# Substitutions in a minibinder against a bacterial winged helix-turn-helix regulator

A tryptophan stands midway along a helical stretch of the target, a bacterial winged helix-turn-helix transcriptional regulator, amid leucines, other aromatic residues and charged side chains. An 89-residue minibinder with three helices is modeled against this surface. All structures and effects on binding described here are computed, and none has been tested experimentally.

Target sequence: MTTKATHSNLDHTLMALADPTRRAILQRLFHGEARVTELAQPFDMSLNAVSKHIRMLERAHLVRRRRSGREHFLSFNPRPFDEAASWLETQRAFWASRLDDLDALLRAEDGAAPKPPVGKRKGRARASR

Starting binder sequence: DEKKKLEEAIKAVIEVLSALINGEDIDEDDLYETMDKFDYMEEVFKKLIKRYESSGKGGKKLKILKELYDNIKELKKLFELLIKKNEEQ

In silico complex, binder last:
């Protein structure tokens, strides 16, 4: 069960992170602010194509934009990234708890009426190798 | 023991998801193994849900099984999204 208030915001973050180009852009921004043209240089694609990736990162709030004159500087915002990582850890805890609950319920069922092991009677009749 | 296999499968899947979110490169063989783990988990829970629905004895077990099955599908959608290549190149 997930009761997170911003499930659609998490979806936007995860969609933004789902592309290796966008992840490479974010890794560059880990090292500091950059101009849009600087981010485009290492990719074999048009400035328009790179700008589309940046737009998706902005919608997820993973990238902040600052204007200085005609120049646009982009910086990394770690908050949605940290929220996605935290969500994954929540999923790990959720699974651990639910599997323990299931195991306890199944053991209670098996303990009340133990199922015959498949091989107990077969060993005599079939001769194990 | 099916519980141990499920525990190992979900742990491995979450580790791969975390690595993909962190921008780590994942070997193509590991991606296929991860998809196989999703398929395995889906099959296991689908069978268990069908068994308990048919018997009418599901109760709390059935509710938990359905919650986990839905979660598997959500994680699989995330995985497929994270490995999808950018089509605009």

Each round alters the template, meaning the best design so far, and is judged against it.

## Round 1: Ile21 to Leu

Replacing Ile21 with Leu in the binder's first helix leaves predicted affinity about the same. Isoleucine rests against target Leu14, Phe81 and Leu88, while leucine exchanges Phe81 for target Leu17 and Ala84. This hydrophobic patch appears to accept either shape, and the template keeps Ile21.

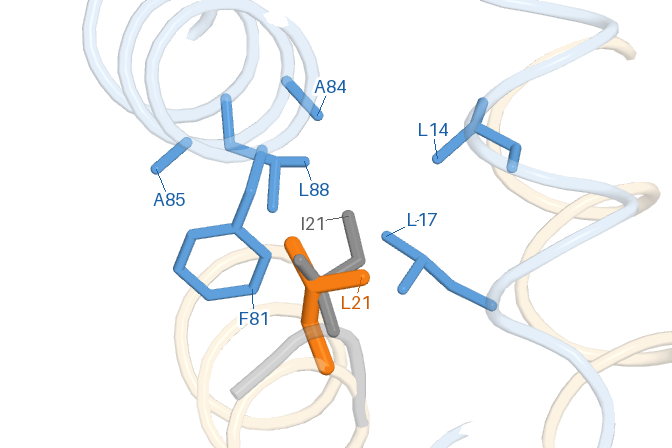
Ile21 to Leu near target Leu14, Phe81 and Leu88, with the old side chain gray, the new one orange and target residues blue. Each close-up shows one of several predicted models, with close polar atoms joined by dashes; the text follows the consensus of the predictions, so the two can differ.

## Round 2: Asn71 to Asp

With Asp in place of Asn71, in the third helix, the design ranks worse. Asparagine hydrogen-bonds to target Gln91 and Trp95 and lies against Phe94. The variant cannot be placed reliably, so its contacts are unknown. Aspartate has a similar shape, but its charge and lack of a side-chain hydrogen-bond donor may suit these aromatic surroundings poorly. Asn71 stays.

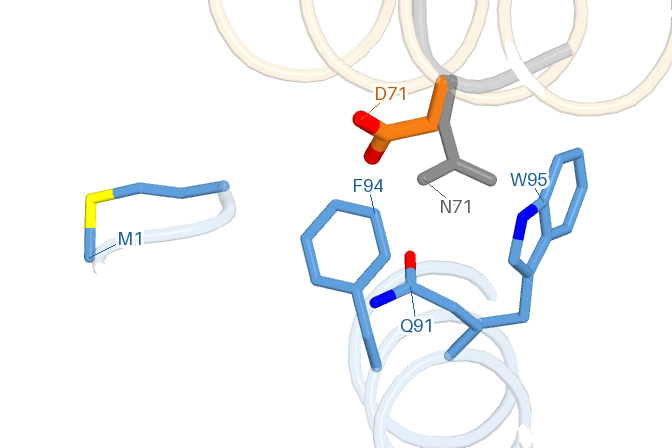
Asn71 to Asp, overlaid on the template's pose, beside target Gln91, Phe94 and Trp95.

## Round 3: Lys3 to Arg

Computed binding is essentially unchanged when Lys3, early in the first helix, becomes Arg. Lysine touches target Leu99 and forms salt bridges with Asp100 and Asp103. Arginine retains Leu99 and Asp100 but loses Asp103, suggesting that this last pairing is dispensable. The substitution is not adopted.

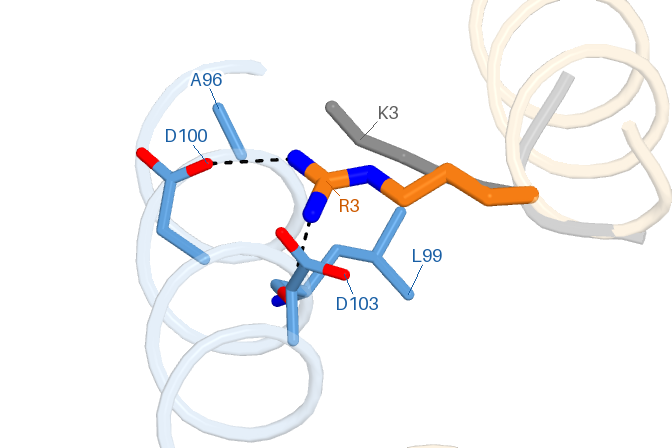
Lys3 to Arg with target Leu99, Asp100 and Asp103.

## Round 4: Glu67 to Trp

Changing Glu67 to Trp in the third helix is expected to reduce affinity greatly. Glutamate forms a salt bridge with target Arg98, which a neutral indole cannot reproduce. The model finds no dependable binding arrangement for the variant, so lost charge and added bulk both remain possible causes. The template retains Glu67.

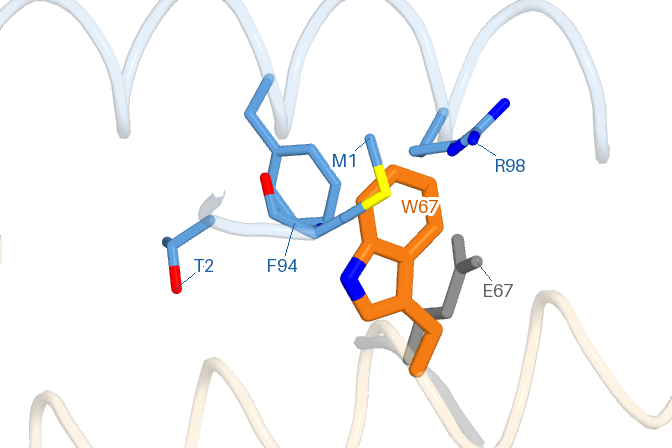
Glu67 to Trp, superimposed on the template's pose, near target Phe94 and Arg98.

## Round 5: Asn71 to Trp

The Asn71 to Trp variant is a far poorer predicted binder and is discarded. Its position on the target is uncertain. The compact amide fits among target Gln91, Phe94 and Trp95, and a large ring system probably cannot occupy that space while preserving the hydrogen bonds.

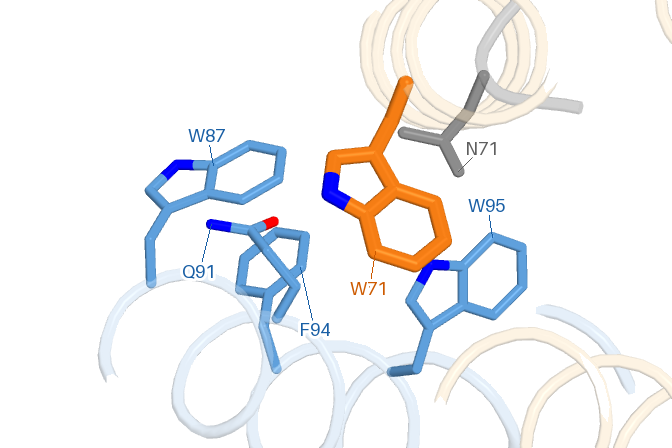
Asn71 to Trp among target Trp87, Gln91, Phe94 and Trp95.

## Round 6: Glu67 to Phe

Predicted affinity decreases sharply when Glu67 becomes Phe. Again the acid that pairs with target Arg98 is gone, and the complex is modeled with little confidence. Since a smaller ring also fares badly, the position seems to prefer a flexible, charged side chain to an aromatic one. Glu67 remains.

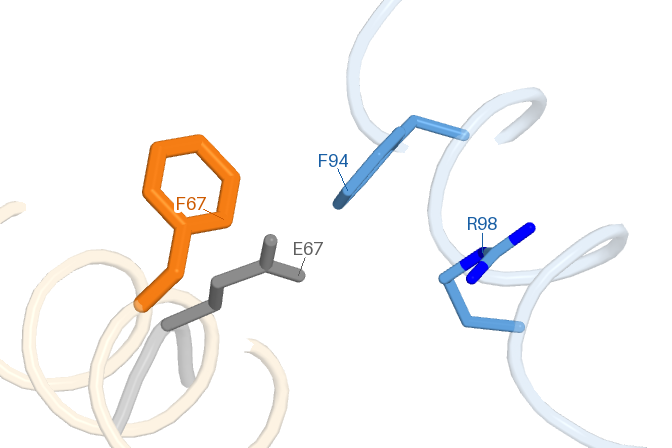
Glu67 to Phe beside target Phe94 and Arg98.

## Round 7: Ile72 to Val and Leu82 to Val

Shortening both Ile72 and Leu82 to Val, in the third helix, produces a design that ranks about level with the template. Val72 still meets target Trp95, and Val82 keeps target Ala18 while adding target Leu14. The binder shifts, bringing its Ile21 against target Ala84 and Ala85 but breaking the salt bridge from its Lys3 to Asp100. Gains and losses may offset each other, and neither valine is kept.

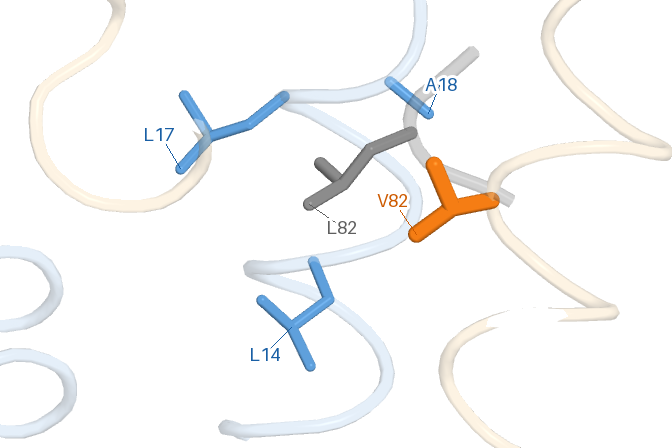
Leu82 to Val with target Leu14, Leu17 and Ala18.

## Round 8: Asn22 to Ala and Lys61 to Ala

Substituting Ala for both Asn22, in the first helix, and Lys61, in the third, makes no appreciable difference to computed binding. Asn22 only grazes target Gln27 and Phe81, and alanine has no consistent partner there. Ala61 still touches target Leu105 but gives up lysine's salt bridge with Glu109. That peripheral ion pair seems to contribute little, perhaps because water competes for it. The template is unchanged.

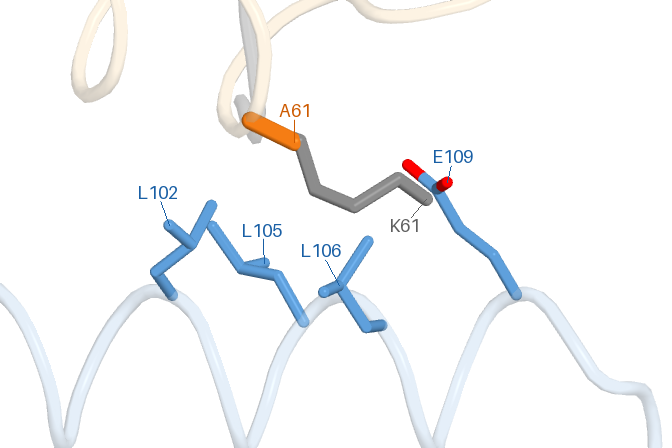
Lys61 to Ala near target Leu105 and Glu109.

## Round 9: Leu20 to Phe

The design with Phe replacing Leu20, in the first helix, is a comparable predicted binder. Leucine merely brushes target Arg23, whereas the ring reaches target Ala18. Elsewhere, binder Asp25 gains a salt bridge with Arg23, and binder Leu81 loses contact with Ala18. The extra bulk seems to redistribute contacts without net benefit, so Leu20 stays.

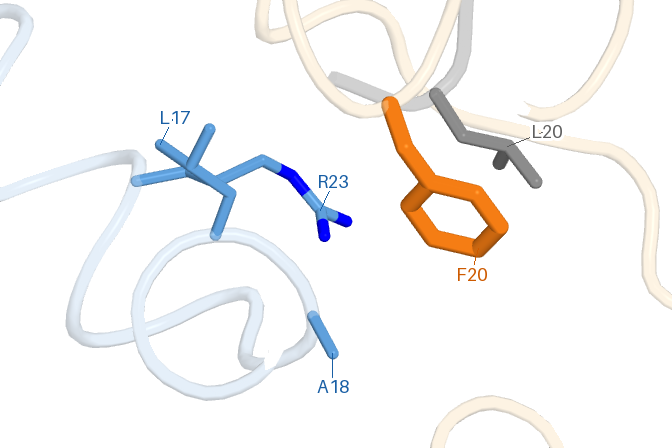
Leu20 to Phe with target Leu17, Ala18 and Arg23.

## Round 10: Lys85 to Glu

Predicted affinity increases when Lys85, late in the third helix, becomes Glu. Lysine makes only glancing contact with target Asp19, while glutamate forms a salt bridge with target Arg22. The binder also repositions, so that its Leu17 meets target Trp87 and its Leu20 meets target Leu14 and Leu17, although some other first-helix contacts lapse. Better charge pairing plausibly drives the gain, possibly helped by this repacking. Glu85 enters the template.

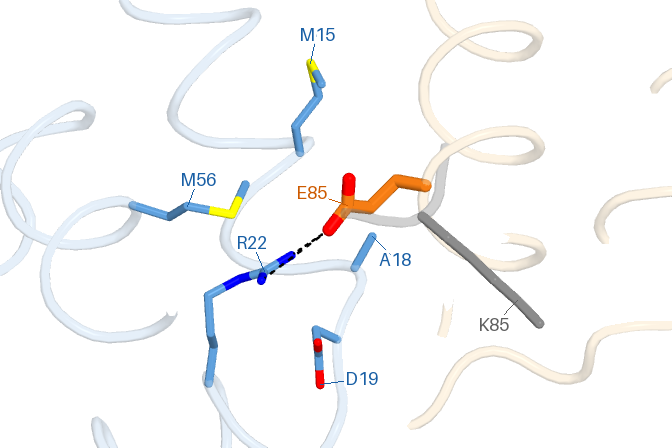
Lys85 to Glu, with the earlier binder overlaid on the new pose, near target Met15, Asp19 and Arg22.

## Round 11: Asn71 to Ser

Computed binding goes down with Ser in place of Asn71. Serine preserves the hydrogen bonds to target Gln91 and Trp95, but leans on Trp95 instead of Phe94. The first-helix contacts gained in the previous round also revert. Hydrogen bonding alone thus appears insufficient, and asparagine's greater reach may help seat the binder. Asn71 is retained.

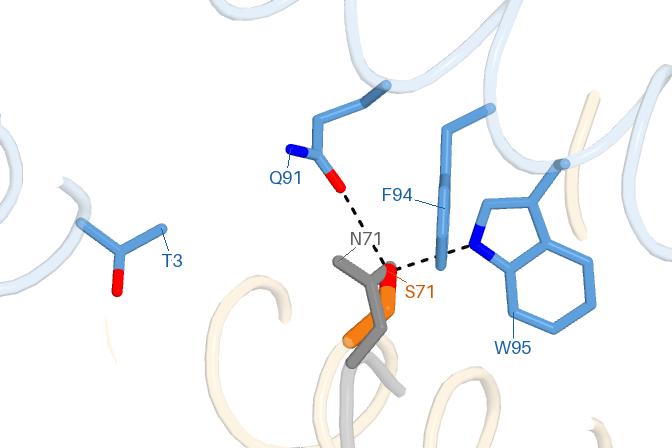
Asn71 to Ser beside target Gln91, Phe94 and Trp95.

## Round 12: Lys3 to Leu and Leu17 to Gln

Together, Lys3 to Leu and Leu17 to Gln in the first helix rank far worse. Leu3 touches target Asp103, as lysine does in the current template. Binder Leu17 lies against target Trp87 and Leu88, but glutamine keeps only Leu88. The pose moves, and binder Leu20 loses target Leu14 and Leu17. A polar amide in a hydrophobic patch is the likelier cause, though the effects cannot be separated. Both substitutions are dropped.

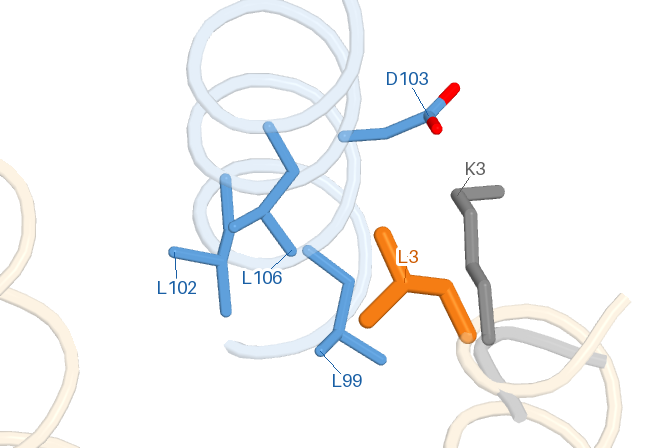
Lys3 to Leu, with the earlier binder overlaid on the new pose, near target Leu99, Asp103 and Leu106.

## Round 13: Arg51 to Gly

Exchanging Arg51 for Gly in the second helix is expected to reduce affinity. Neither residue contacts the target persistently, so local contacts do not explain the result. Glycine may destabilize the helix and disturb the interface indirectly, consistent with binder Leu17 losing target Trp87. Arg51 stays.

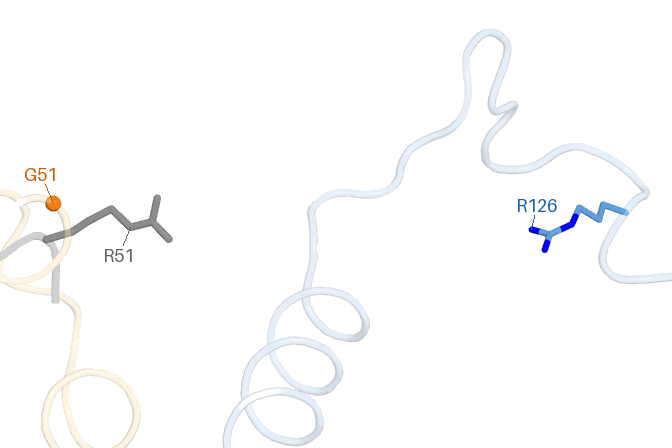
Arg51 to Gly with target Arg126.

## Round 14: Leu20 to Val

The Leu20 to Val variant is a better predicted binder. Leucine by now touches target Leu14, Leu17 and Ala18, and valine keeps both leucines. Farther away, binder Glu7 regains target Leu99 and binder Ile64 meets Asp101, while binder Leu17 leaves Leu88. A compact side chain may let the helices settle more favorably, whereas enlargement to Phe brought no gain on the earlier template. Val20 is carried forward.

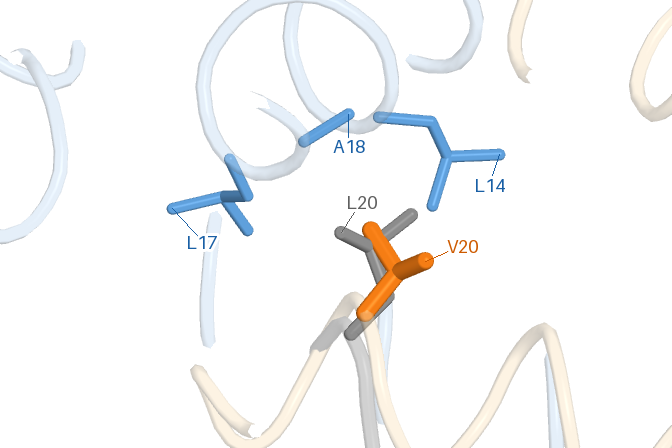
Leu20 to Val against target Leu14, Leu17 and Ala18.

## Round 15: Asn71 to Leu and Leu81 to Ile

Combining Asn71 to Leu with Leu81 to Ile in the third helix sends computed binding steeply down. Leu71 touches target Gln91 and Trp95, but its side chain cannot hydrogen-bond to them, and the Phe94 contact disappears. Ile81 keeps leucine's partners, target Asp11 and Met15. The earlier results at position 71 make the lost amide the main suspect, although Ile81 may contribute. Neither is adopted.

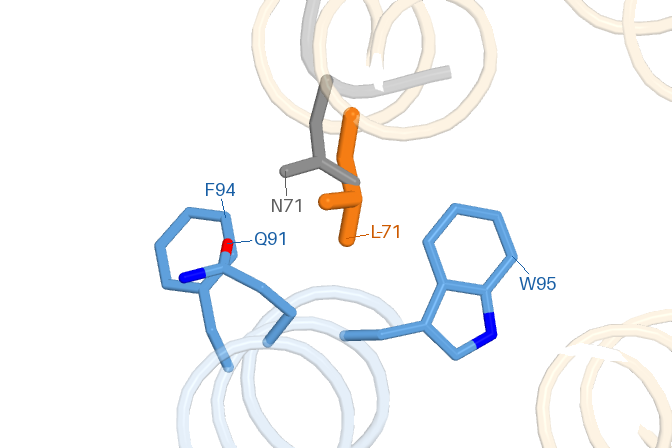
Asn71 to Leu with target Gln91, Phe94 and Trp95.

## Round 16: Lys3 to Val and Ile14 to Leu

The first-helix pair Lys3 to Val and Ile14 to Leu is expected to enhance affinity. Val3 maintains lysine's contacts with target Leu99 and Asp103. Binder Ile14 touches only target Arg92, whereas leucine also reaches Leu88 and Gln91. Next to it, binder Glu15 gains a salt bridge with Arg92, and binder Ile64 adds target Arg98 and Leu102. Broader packing at position 14 is a plausible explanation, but neither substitution is tested alone. Both join the template.

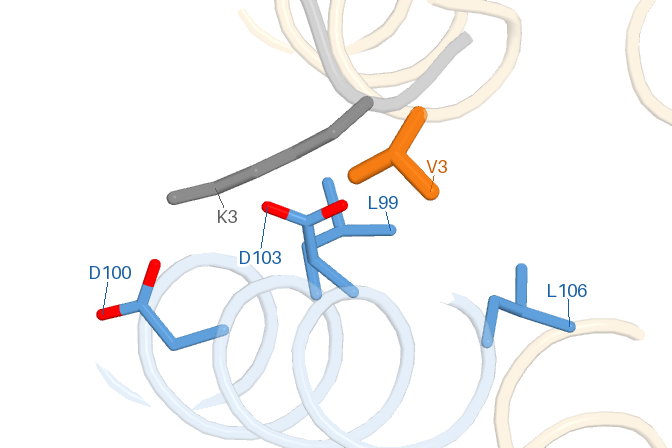
Lys3 to Val near target Leu99, Asp100 and Asp103.

## The resulting design and the target's preferences

The best design carries Val3, Leu14, Val20 and Glu85. It is a far better predicted binder than the starting sequence, and its interface is modeled with confidence.

Final binder sequence: DEVKKLEEAIKAVLEVLSAVINGEDIDEDDLYETMDKFDYMEEVFKKLIKRYESSGKGGKKLKILKELYDNIKELKKLFELLIKENEEQ

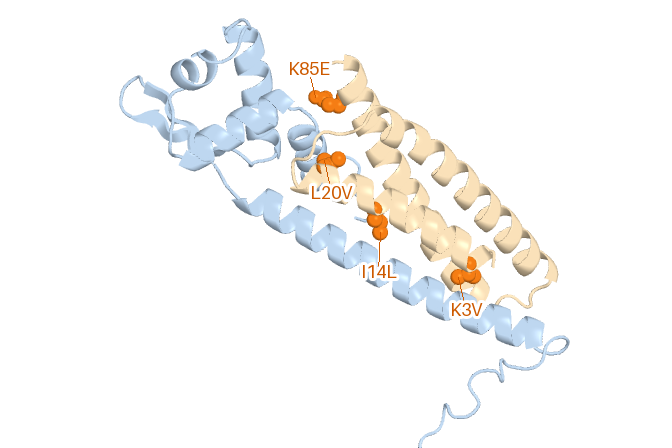
The final complex, with the target pale blue, the binder pale orange and side chains that differ from the start as orange spheres.

The predictions favor a hydrophobic face around a closely fitted polar residue. Binder Ile10, Phe45, Leu68 and Ile72 surround target Trp95, and binder Leu17, Leu75 and Leu78 meet Trp87. Among them, binder position 71 does best as asparagine, which combines hydrogen bonds to Gln91 and Trp95 with packing against Phe94.

Along the first helix, the models favor aliphatic side chains: a compact valine at position 20 against target Leu14, Leu17 and Ala18, isoleucine or leucine at 21, and leucine at 14, the last supported only in combination with Val3. Acids at binder positions 67 and 85 complement target Arg98 and Arg22, while positive charges at 3 and 61 appear optional.

The predictions argue against aromatic residues at binder position 67, any of the tested replacements for Asn71, glycine at 51 and, less certainly, a polar side chain at 17.